The target is competence protein ComFB from Bacillales.

Target sequence (residues cited without a prefix): MAIRNVMEMIVRDVLLNNKQELKLTCSCDRCLNDIMAHALNHLPPRYIVNSDHQPYVRVMHEADRDGAINILRVVTQAAIVVSANPRCQEHKVLR

Starting antibody Fv (heavy chain H:, light chain L:, each numbered sequentially): VH: EVQLVESGGGLVQPGGSLRLSCAASGFTLSKYRLHWVRQAPGKGLEWVAAIYLSQGDTYYADSVKGRFTISADTSKNTAYLQMNSLRAEDTAVYYCSRSAGDPDNPVWGQGTLVTVSS VL: DIQMTQSPSSLSASVGDRVTITCRASQDIAFFLAWYQQKPGKAPKLLIYSSDNLASGVPSRFSGSRSGTDFTLTISSLQPEDFATYYCQQTLTDLTTFGQGTKVEIK

A model of the two together, with the target as the first chain:
Amino acid sequence: MAIRNVMEMIVRDVLLNNKQELKLTCSCDRCLNDIMAHALNHLPPRYIVNSDHQPYVRVMHEADRDGAINILRVVTQAAIVVSANPRCQEHKVLR
Amino acid sequence: EVQLVESGGGLVQPGGSLRLSCAASGFTLSKYRLHWVRQAPGKGLEWVAAIYLSQGDTYYADSVKGRFTISADTSKNTAYLQMNSLRAEDTAVYYCSRSAGDPDNPVWGQGTLVTVSS
Amino acid sequence: DIQMTQSPSSLSASVGDRVTITCRASQDIAFFLAWYQQKPGKAPKLLIYSSDNLASGVPSRFSGSRSGTDFTLTISSLQPEDFATYYCQQTLTDLTTFGQGTKVEIK
Repeated sequence: MAIRNVMEMIVRDVLLNNKQELKLTCSCDRCLNDIMAHALNHLPPRYIVNSDHQPYVRVMHEADRDGAINILRVVTQAAIVVSANPRCQEHKVLR
Repeated sequence: EVQLVESGGGLVQPGGSLRLSCAASGFTLSKYRLHWVRQAPGKGLEWVAAIYLSQGDTYYADSVKGRFTISADTSKNTAYLQMNSLRAEDTAVYYCSRSAGDPDNPVWGQGTLVTVSS
Repeated sequence: DIQMTQSPSSLSASVGDRVTITCRASQDIAFFLAWYQQKPGKAPKLLIYSSDNLASGVPSRFSGSRSGTDFTLTISSLQPEDFATYYCQQTLTDLTTFGQGTKVEIK
């Protein structure tokens, strides 16, 4: 039985497609994962039975026109939070 | 074709209650965020409350929190603002709006006047 | 809450003038800023969304720009129908907020 939260892929795509406009202070894997985790914890999950990834993308875009802009808002808020206090060693700020 | 129509405004005494309605036509309300925005006579726009119908989440400005309740009846394609414990400073034209900076919206109603006066 | 500080609070200008209105956010809102026009007795009308995108049906004399947390609405050549009050709105957070407004009066 394969059950997936489609929001994980949608949030990842939103984050990666908007990296330049978000002006991240760090885009290492740890910082990107921190942003994704923060965003996913502030979004409702969308579970599907995974038989094909195409249906989850279509359902999200067609069922909720406001959902795409809301996901971008939440990802942007997460990026601001993580960029203010990055946890990666290369960008840790002395206290 | 896409419209929002507010109703339920009127004159009410301080401490009283009113319920405003926002009827949507030409689109399905449950697919959008809906806001109430008010404007006191001669003053600027003040955001009041929002409902995110796909999630059911509600949000309120500090000035109305605990006194106002936003809700919706998706079967009637209508949103509501229940206003309790009204004060003189709540006197305003109340707009409902389908808008959050989204290029496909903005839809605003014509507004409904609420006057809170002894 | 994110405060939106708008300036000036009012201005007078002649037809044909270049008019600039500014809005400052109290914290980072990225590009989530809208501009509205409101005429007396009417509901607000969207002019600019996402800080610099012109809304459908809005004349090209209107433009928006962003520098950090400072946002600017520009009317390149003021027309008689541009007499109105203008508002900015941050749209990043669920507790969206408006600037206090700028009244543009035509001499």

Structures and mutation effects were inferred from computed predictions, not measured.

## Design 1

Computationally, the binder carrying H:K31N bound far less favorably than the starting design. In CDR-H1, H:K31 had only grazed D64 and D66, and the variant could not be placed reliably. Losing a positive charge near these acidic residues may have hurt in this background.

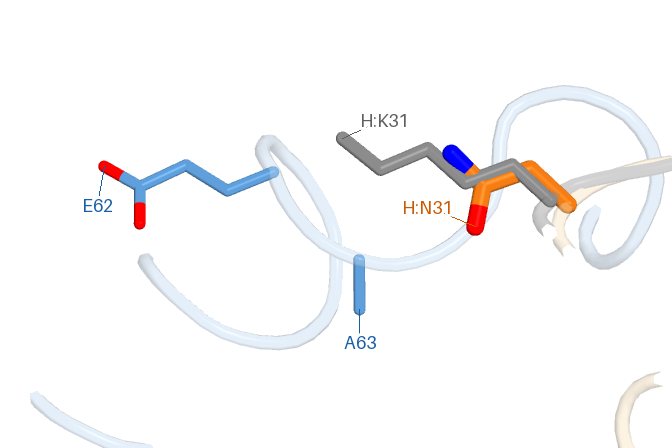
H:K31N near E62 and A63, with the old side chain in gray, the new one in orange and target residues in blue. Dashes in these pictures mark polar contacts in a single prediction; some don't hold up in repeat predictions, and the text doesn't count them.

## Design 2

With H:G101I, the binder was predicted to hold the target less firmly. The CDR-H3 glycine had made no lasting contact, and the isoleucine variant had no dependable pose. A branched side chain may not have fitted the interface as it then stood.

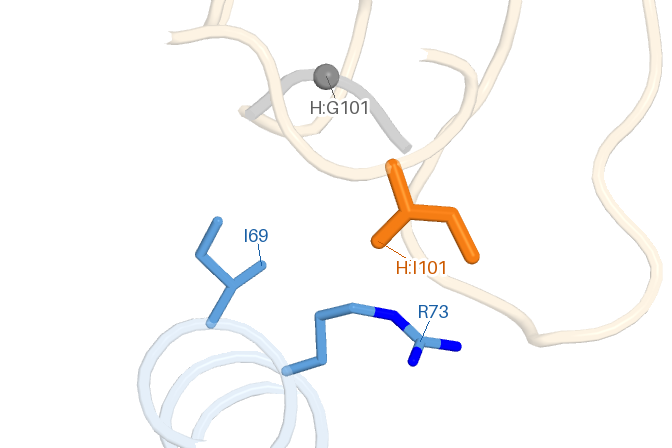
H:G101I near I69 and R73.

## Design 3

Predicted binding went up sharply with H:K31N/H:Y52S/H:G101I, and this became the running best. H:N31 formed backbone-to-backbone hydrogen bonds with R65 and D66, while H:I101 lay against I69 and R73. In CDR-H2, the hydrogen bond from H:Y52 to R73 gave way to one from H:S52 to D66. H:S54 also bonded to D66, and H:Y32 settled against R65.

H:K31N and H:G101I had each been unfavorable alone. Removing the bulky tyrosine may have let the heavy chain sit closer and accommodate them, though H:Y52S was never tried by itself.

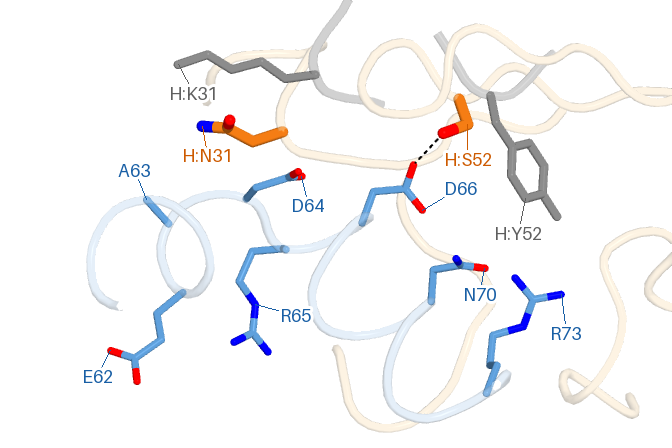
H:K31N and H:Y52S with E62 to D66, N70 and R73.

## Design 4

L:T91S was a neutral mutation for predicted binding and was not kept. Threonine and serine at this CDR-L3 position both made a backbone hydrogen bond to R73, so the methyl group seemed dispensable. H:N31 picked up a contact with A63.

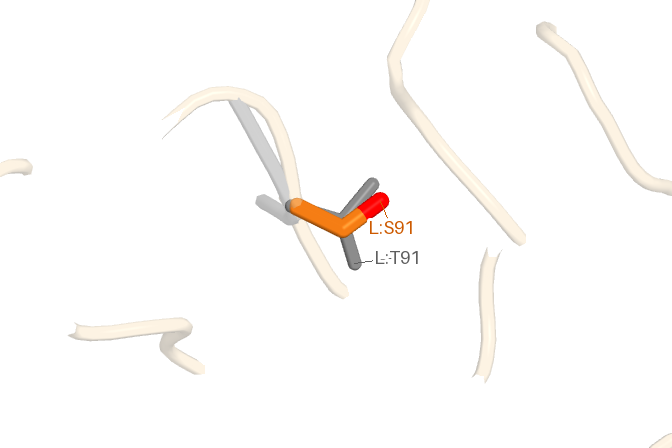
Close-up of L:T91S, with no target residue near enough to draw.

## Design 5

For the H:S54N/H:Q55N/H:D104E/L:F32H variant, modelled binding probably persisted unchanged, and the running best stood. In CDR-L1, histidine preserved the phenylalanine's packing against L72, R73 and T76 and added a hydrogen bond to T76. H:N54 bonded to D64 instead of D66, the shorter H:N55 lost N70, and position H:104 stayed out of contact.

Elsewhere, H:D102 gained a salt bridge with R65 and L:R66 bonded to the E21 backbone, while H:R33 lost its packing against D66. Gains and losses may have cancelled.

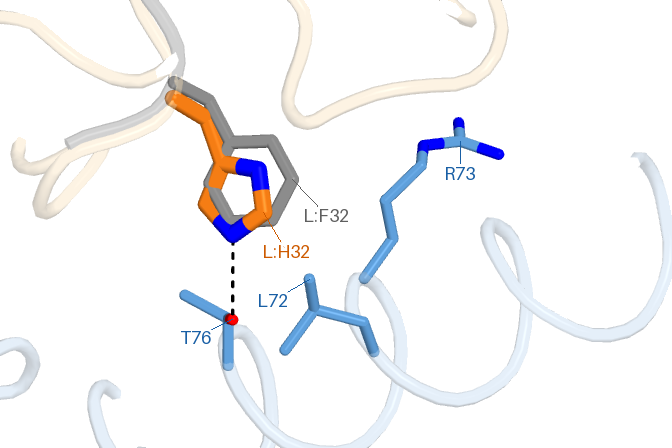
L:F32H with L72, R73 and T76.

## Design 6

The predicted affinity of H:I101V/H:D104S/L:I29V/L:F32L came out far behind the running best. No reliable pose emerged. H:D104 and L:I29 had not been in steady contact, so the likelier causes were the shorter side chain facing I69 and R73 and the loss of the ring against L72, R73 and T76.

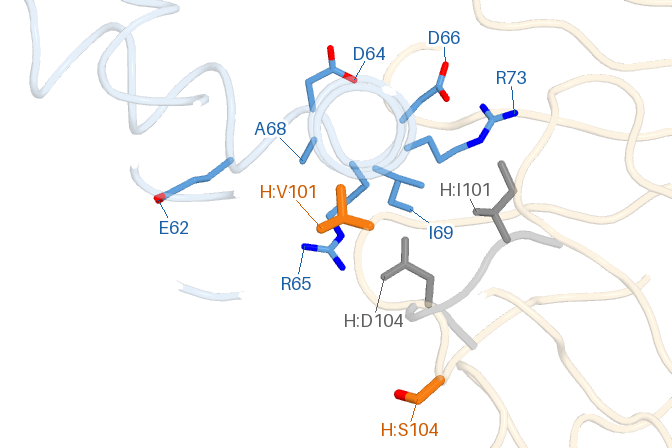
H:I101V and H:D104S laid onto the earlier pose, near R65, D66, I69 and R73.

## Design 7

Computationally, the binder carrying H:R33Y/L:T91E/L:L92Q bound much less favorably than the running best. Its placement was uncertain. Tyrosine could not replace the salt bridge from H:R33 to D66, and a polar glutamine replaced the leucine resting against T76 and Q77. Position L:91, whose backbone had held R73, also acquired a charge. Any of these could have contributed.

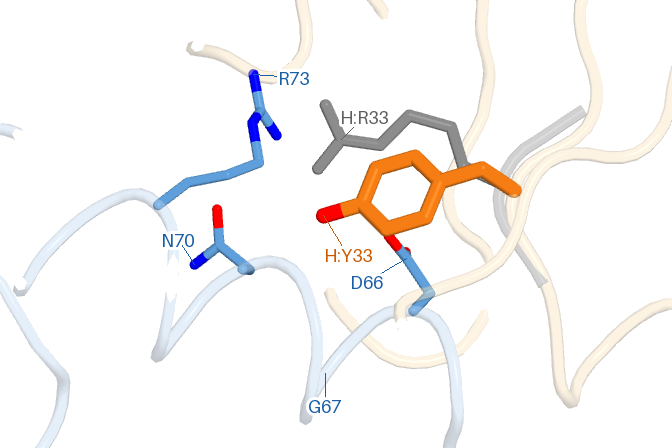
H:R33Y laid onto the earlier pose, near D66, N70 and R73.

## Design 8

With H:S54D/L:D28V/L:F32Y, the modelled binder held the target far less firmly. It adopted a different pose, with L:Y32 against M9 and R12 instead of L72, R73 and T76. H:D54 merely brushed R30, and L:V28 brushed Q54, having left I80. An aspartate replacing the serine that bonded to D66 may have been repelled, or the added hydroxyl at L:32 may have fitted poorly.

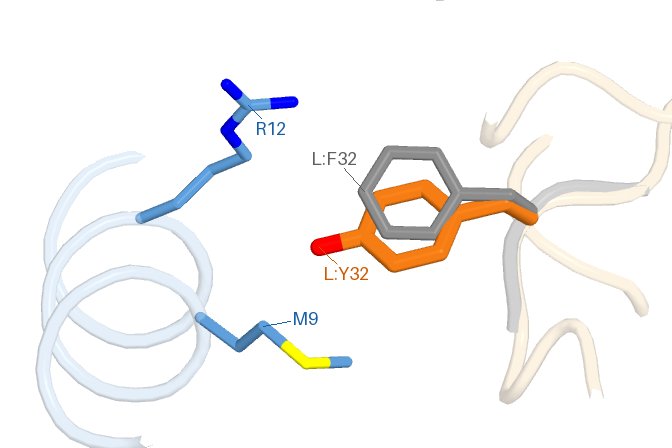
L:F32Y near M9 and R12, with the old binder laid onto the new pose.

## Design 9

Predicted binding stayed put with H:S99F, which was not carried forward. Neither serine nor phenylalanine at this CDR-H3 position made steady contact, so the added bulk apparently had nothing on the target to engage.

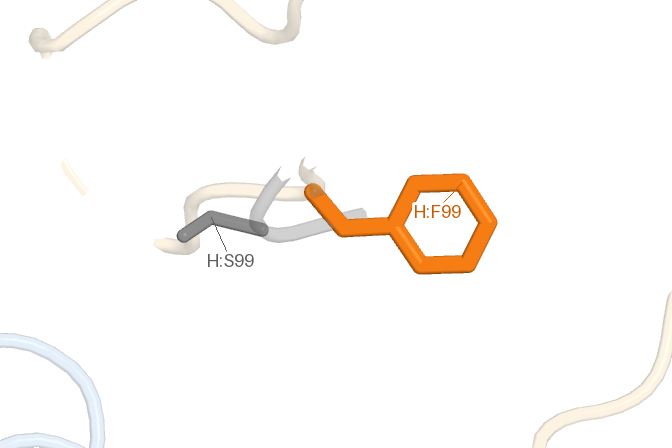
Close-up of H:S99F, with no target residue near enough to draw.

## Design 10

H:P103K/H:N105E/L:N53K/L:T91S was an upgrade to predicted binding and became the running best. In CDR-L2, L:K53 formed a salt bridge with E21, where the asparagine had made no steady contact. The mutated CDR-H3 residues remained away from the target, and L:S91 kept the backbone bond to R73. H:N31 gained packing against A63 and a hydrogen bond to its backbone.

Since L:T91S had been neutral alone, the new charge pair was a plausible source of the gain, but it was not isolated.

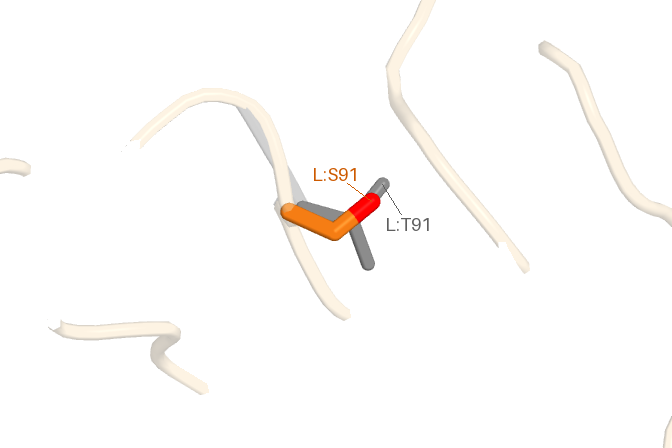
Close-up of L:T91S, with no target residue near enough to draw.

## Design 11

For the H:S30T/H:S52R/L:F31H variant, binding probably deteriorated, and by a wide computed margin. H:R52 replaced serine's hydrogen bond to D66 with a salt bridge and reached N70, but H:N31 lost its contacts with A63 and D64. L:H31 bonded to E21 while giving up the phenylalanine's packing against L22 and L72. Position H:30 remained out of contact.

Renewed bulk at H:52 and poorer cover of the leucines may have outweighed the new polar contacts, which included backbone bonds from L:L92 and L:T93 to R73.

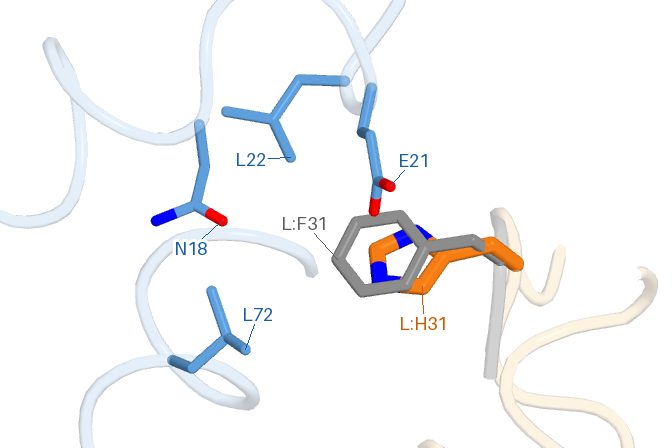
L:F31H with N18, E21, L22 and L72.

## Design 12

The predicted affinity of H:Y32F/H:D102E/L:F32T/L:S91R fell far behind the running best. H:F32 still lay against R65, but H:E102 lost the aspartate's salt bridge to it. The small L:T32 only skimmed T76, leaving L72 and R73. L:R91 lost the backbone bond to R73, perhaps through crowding or charge repulsion. H:N31 also let go of A63 and D64, and a new contact between L:L92 and I80 did not compensate.

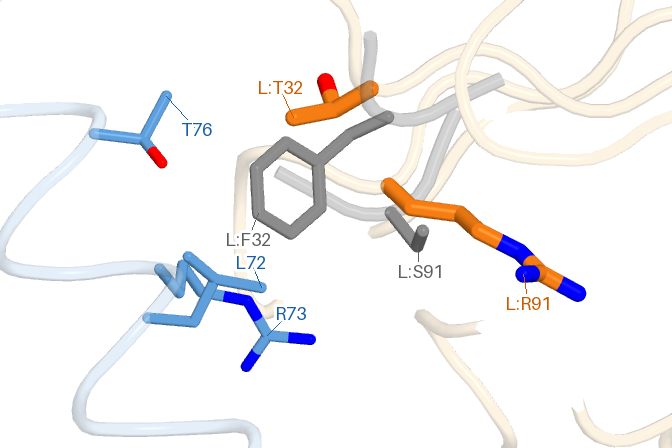
L:F32T and L:S91R with L72, R73 and T76.

## Design 13

Computationally, the binder carrying L:A30L bound far less favorably than the running best. The CDR-L1 alanine had lightly touched T76, and the leucine variant had no trustworthy pose. There was probably too little room for the larger side chain.

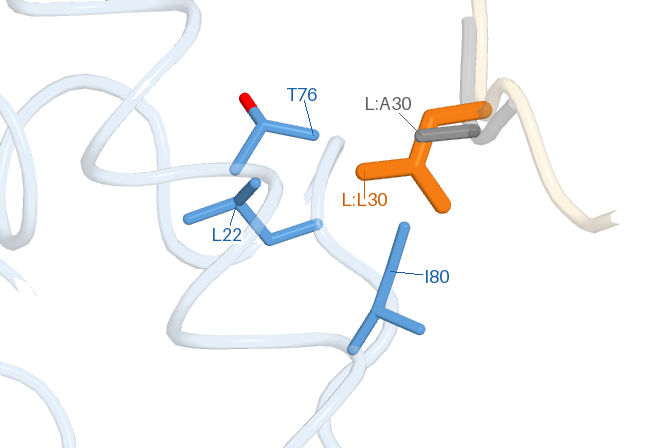
L:A30L near L22, T76 and I80.

## Design 14

With H:P106S, the binder was predicted to hold the target more firmly, making it the running best. Neither residue made steady contact, but neighboring H:E105 gained a salt bridge with R65 and H:D102 came to rest against L72. Removing proline's backbone constraint may have let CDR-H3 settle into these contacts.

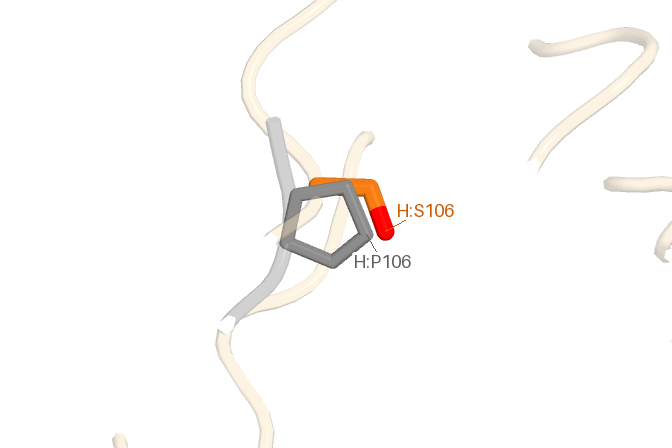
Close-up of H:P106S, with no target residue near enough to draw.

## Design 15

Predicted binding went down with H:N31R/H:R33K/H:E105D/L:S91A. H:R31 kept the backbone bonds to R65 and D66, though its packing shifted from A63 and D64 to E62 and A63, with a bond to the E62 backbone. H:D105 still paired with R65, and L:A91 still bonded to R73. The clearest loss was at H:33, where lysine no longer engaged D66 yet stayed near the like-charged R73, which may explain the decline.

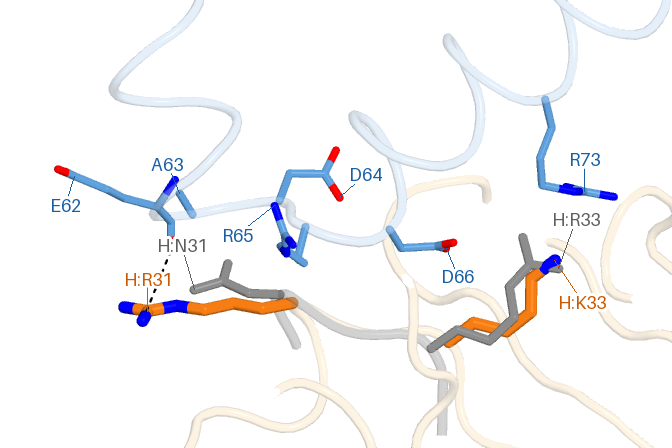
H:N31R and H:R33K with E62 to D66 and R73.

## Design 16

H:Y32I/H:R33K/L:D28G/L:F32V was a large downgrade to predicted binding. The variant could not be positioned with confidence. It removed the aromatic rings against R65 and against L72, R73 and T76, along with the arginine paired with D66 and the side chain touching I80. Their separate costs could not be told apart.

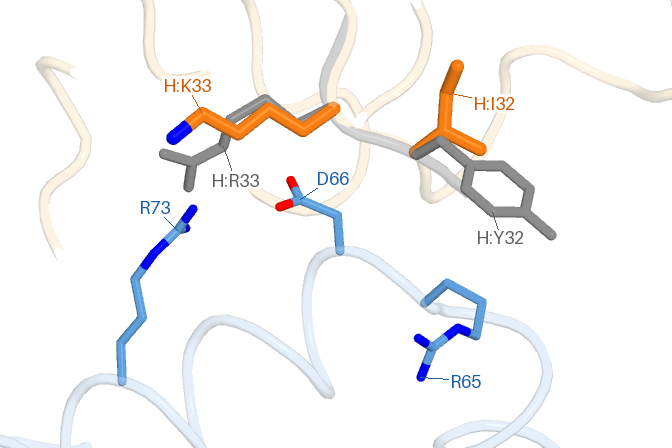
H:R33K and H:Y32I laid onto the earlier pose, near R65, D66 and R73.

## Design 17

For the H:I101M variant, modelled binding probably held level, and the mutation was not kept. Methionine lay against I69 as isoleucine had, suggesting that either hydrophobic side chain could serve. H:D102 lost R65 and L72, while H:K103 moved away from the like-charged R65. H:E105 gained packing against R65, and L:L92 gained a backbone bond to Q77.

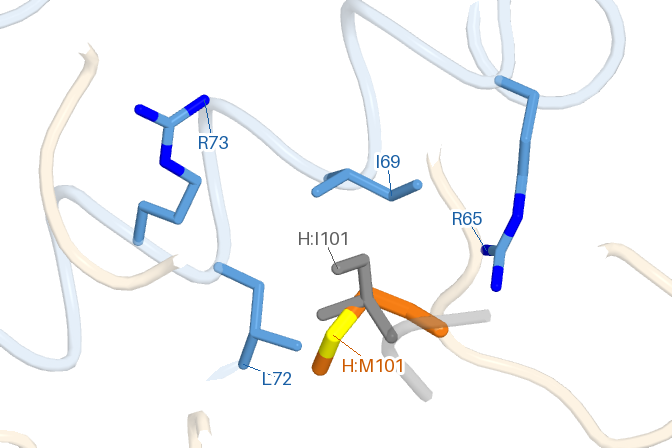
H:I101M with R65, I69, L72 and R73.

## Final design

Design 14 was the best overall, with a confidently modelled interface and far better predicted binding than the start. It carried H:K31N/H:Y52S/H:G101I/H:P103K/H:N105E/H:P106S/L:N53K/L:T91S.

Final sequence: VH: EVQLVESGGGLVQPGGSLRLSCAASGFTLSNYRLHWVRQAPGKGLEWVAAISLSQGDTYYADSVKGRFTISADTSKNTAYLQMNSLRAEDTAVYYCSRSAIDKDESVWGQGTLVTVSS VL: DIQMTQSPSSLSASVGDRVTITCRASQDIAFFLAWYQQKPGKAPKLLIYSSDKLASGVPSRFSGSRSGTDFTLTISSLQPEDFATYYCQQSLTDLTTFGQGTKVEIK

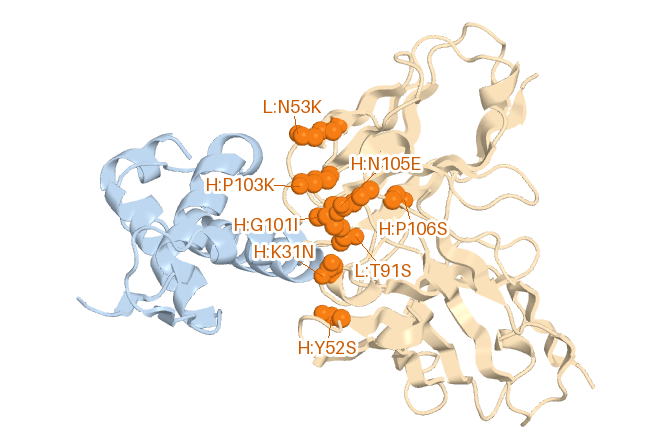
The final complex, with the target in pale blue, the binder in pale orange and the changed side chains as orange spheres.

## What the predictions favored

Around A63 to N70, the predictions favored backbone pairing from H:31 to R65 and D66, a small serine at H:52, and arginine at H:33 for D66. Neutral hydrogen-bonding residues at H:54 and H:55 met D64 and N70. R65 was served by a ring at H:32 and acidic residues at H:102 and H:105, apparently helped by serine replacing proline at H:106. Once H:52 was small, isoleucine or methionine at H:101 suited I69.

On the light chain, they favored phenylalanine at L:31 for L22 and L72, and phenylalanine or possibly histidine at L:32 for L72, R73 and T76. Leucine at L:92 covered T76 and Q77, and lysine at L:53 paired with E21. R73 was held by L:D94 and the CDR-L3 backbone, with a small residue at L:91.

The clearest thing to avoid was leucine's bulk at L:30. Bulk at H:52, acid at H:54, charge at L:91, replacing H:R33 and removing the ring at L:32 also accompanied predicted losses, though only in combination with other mutations.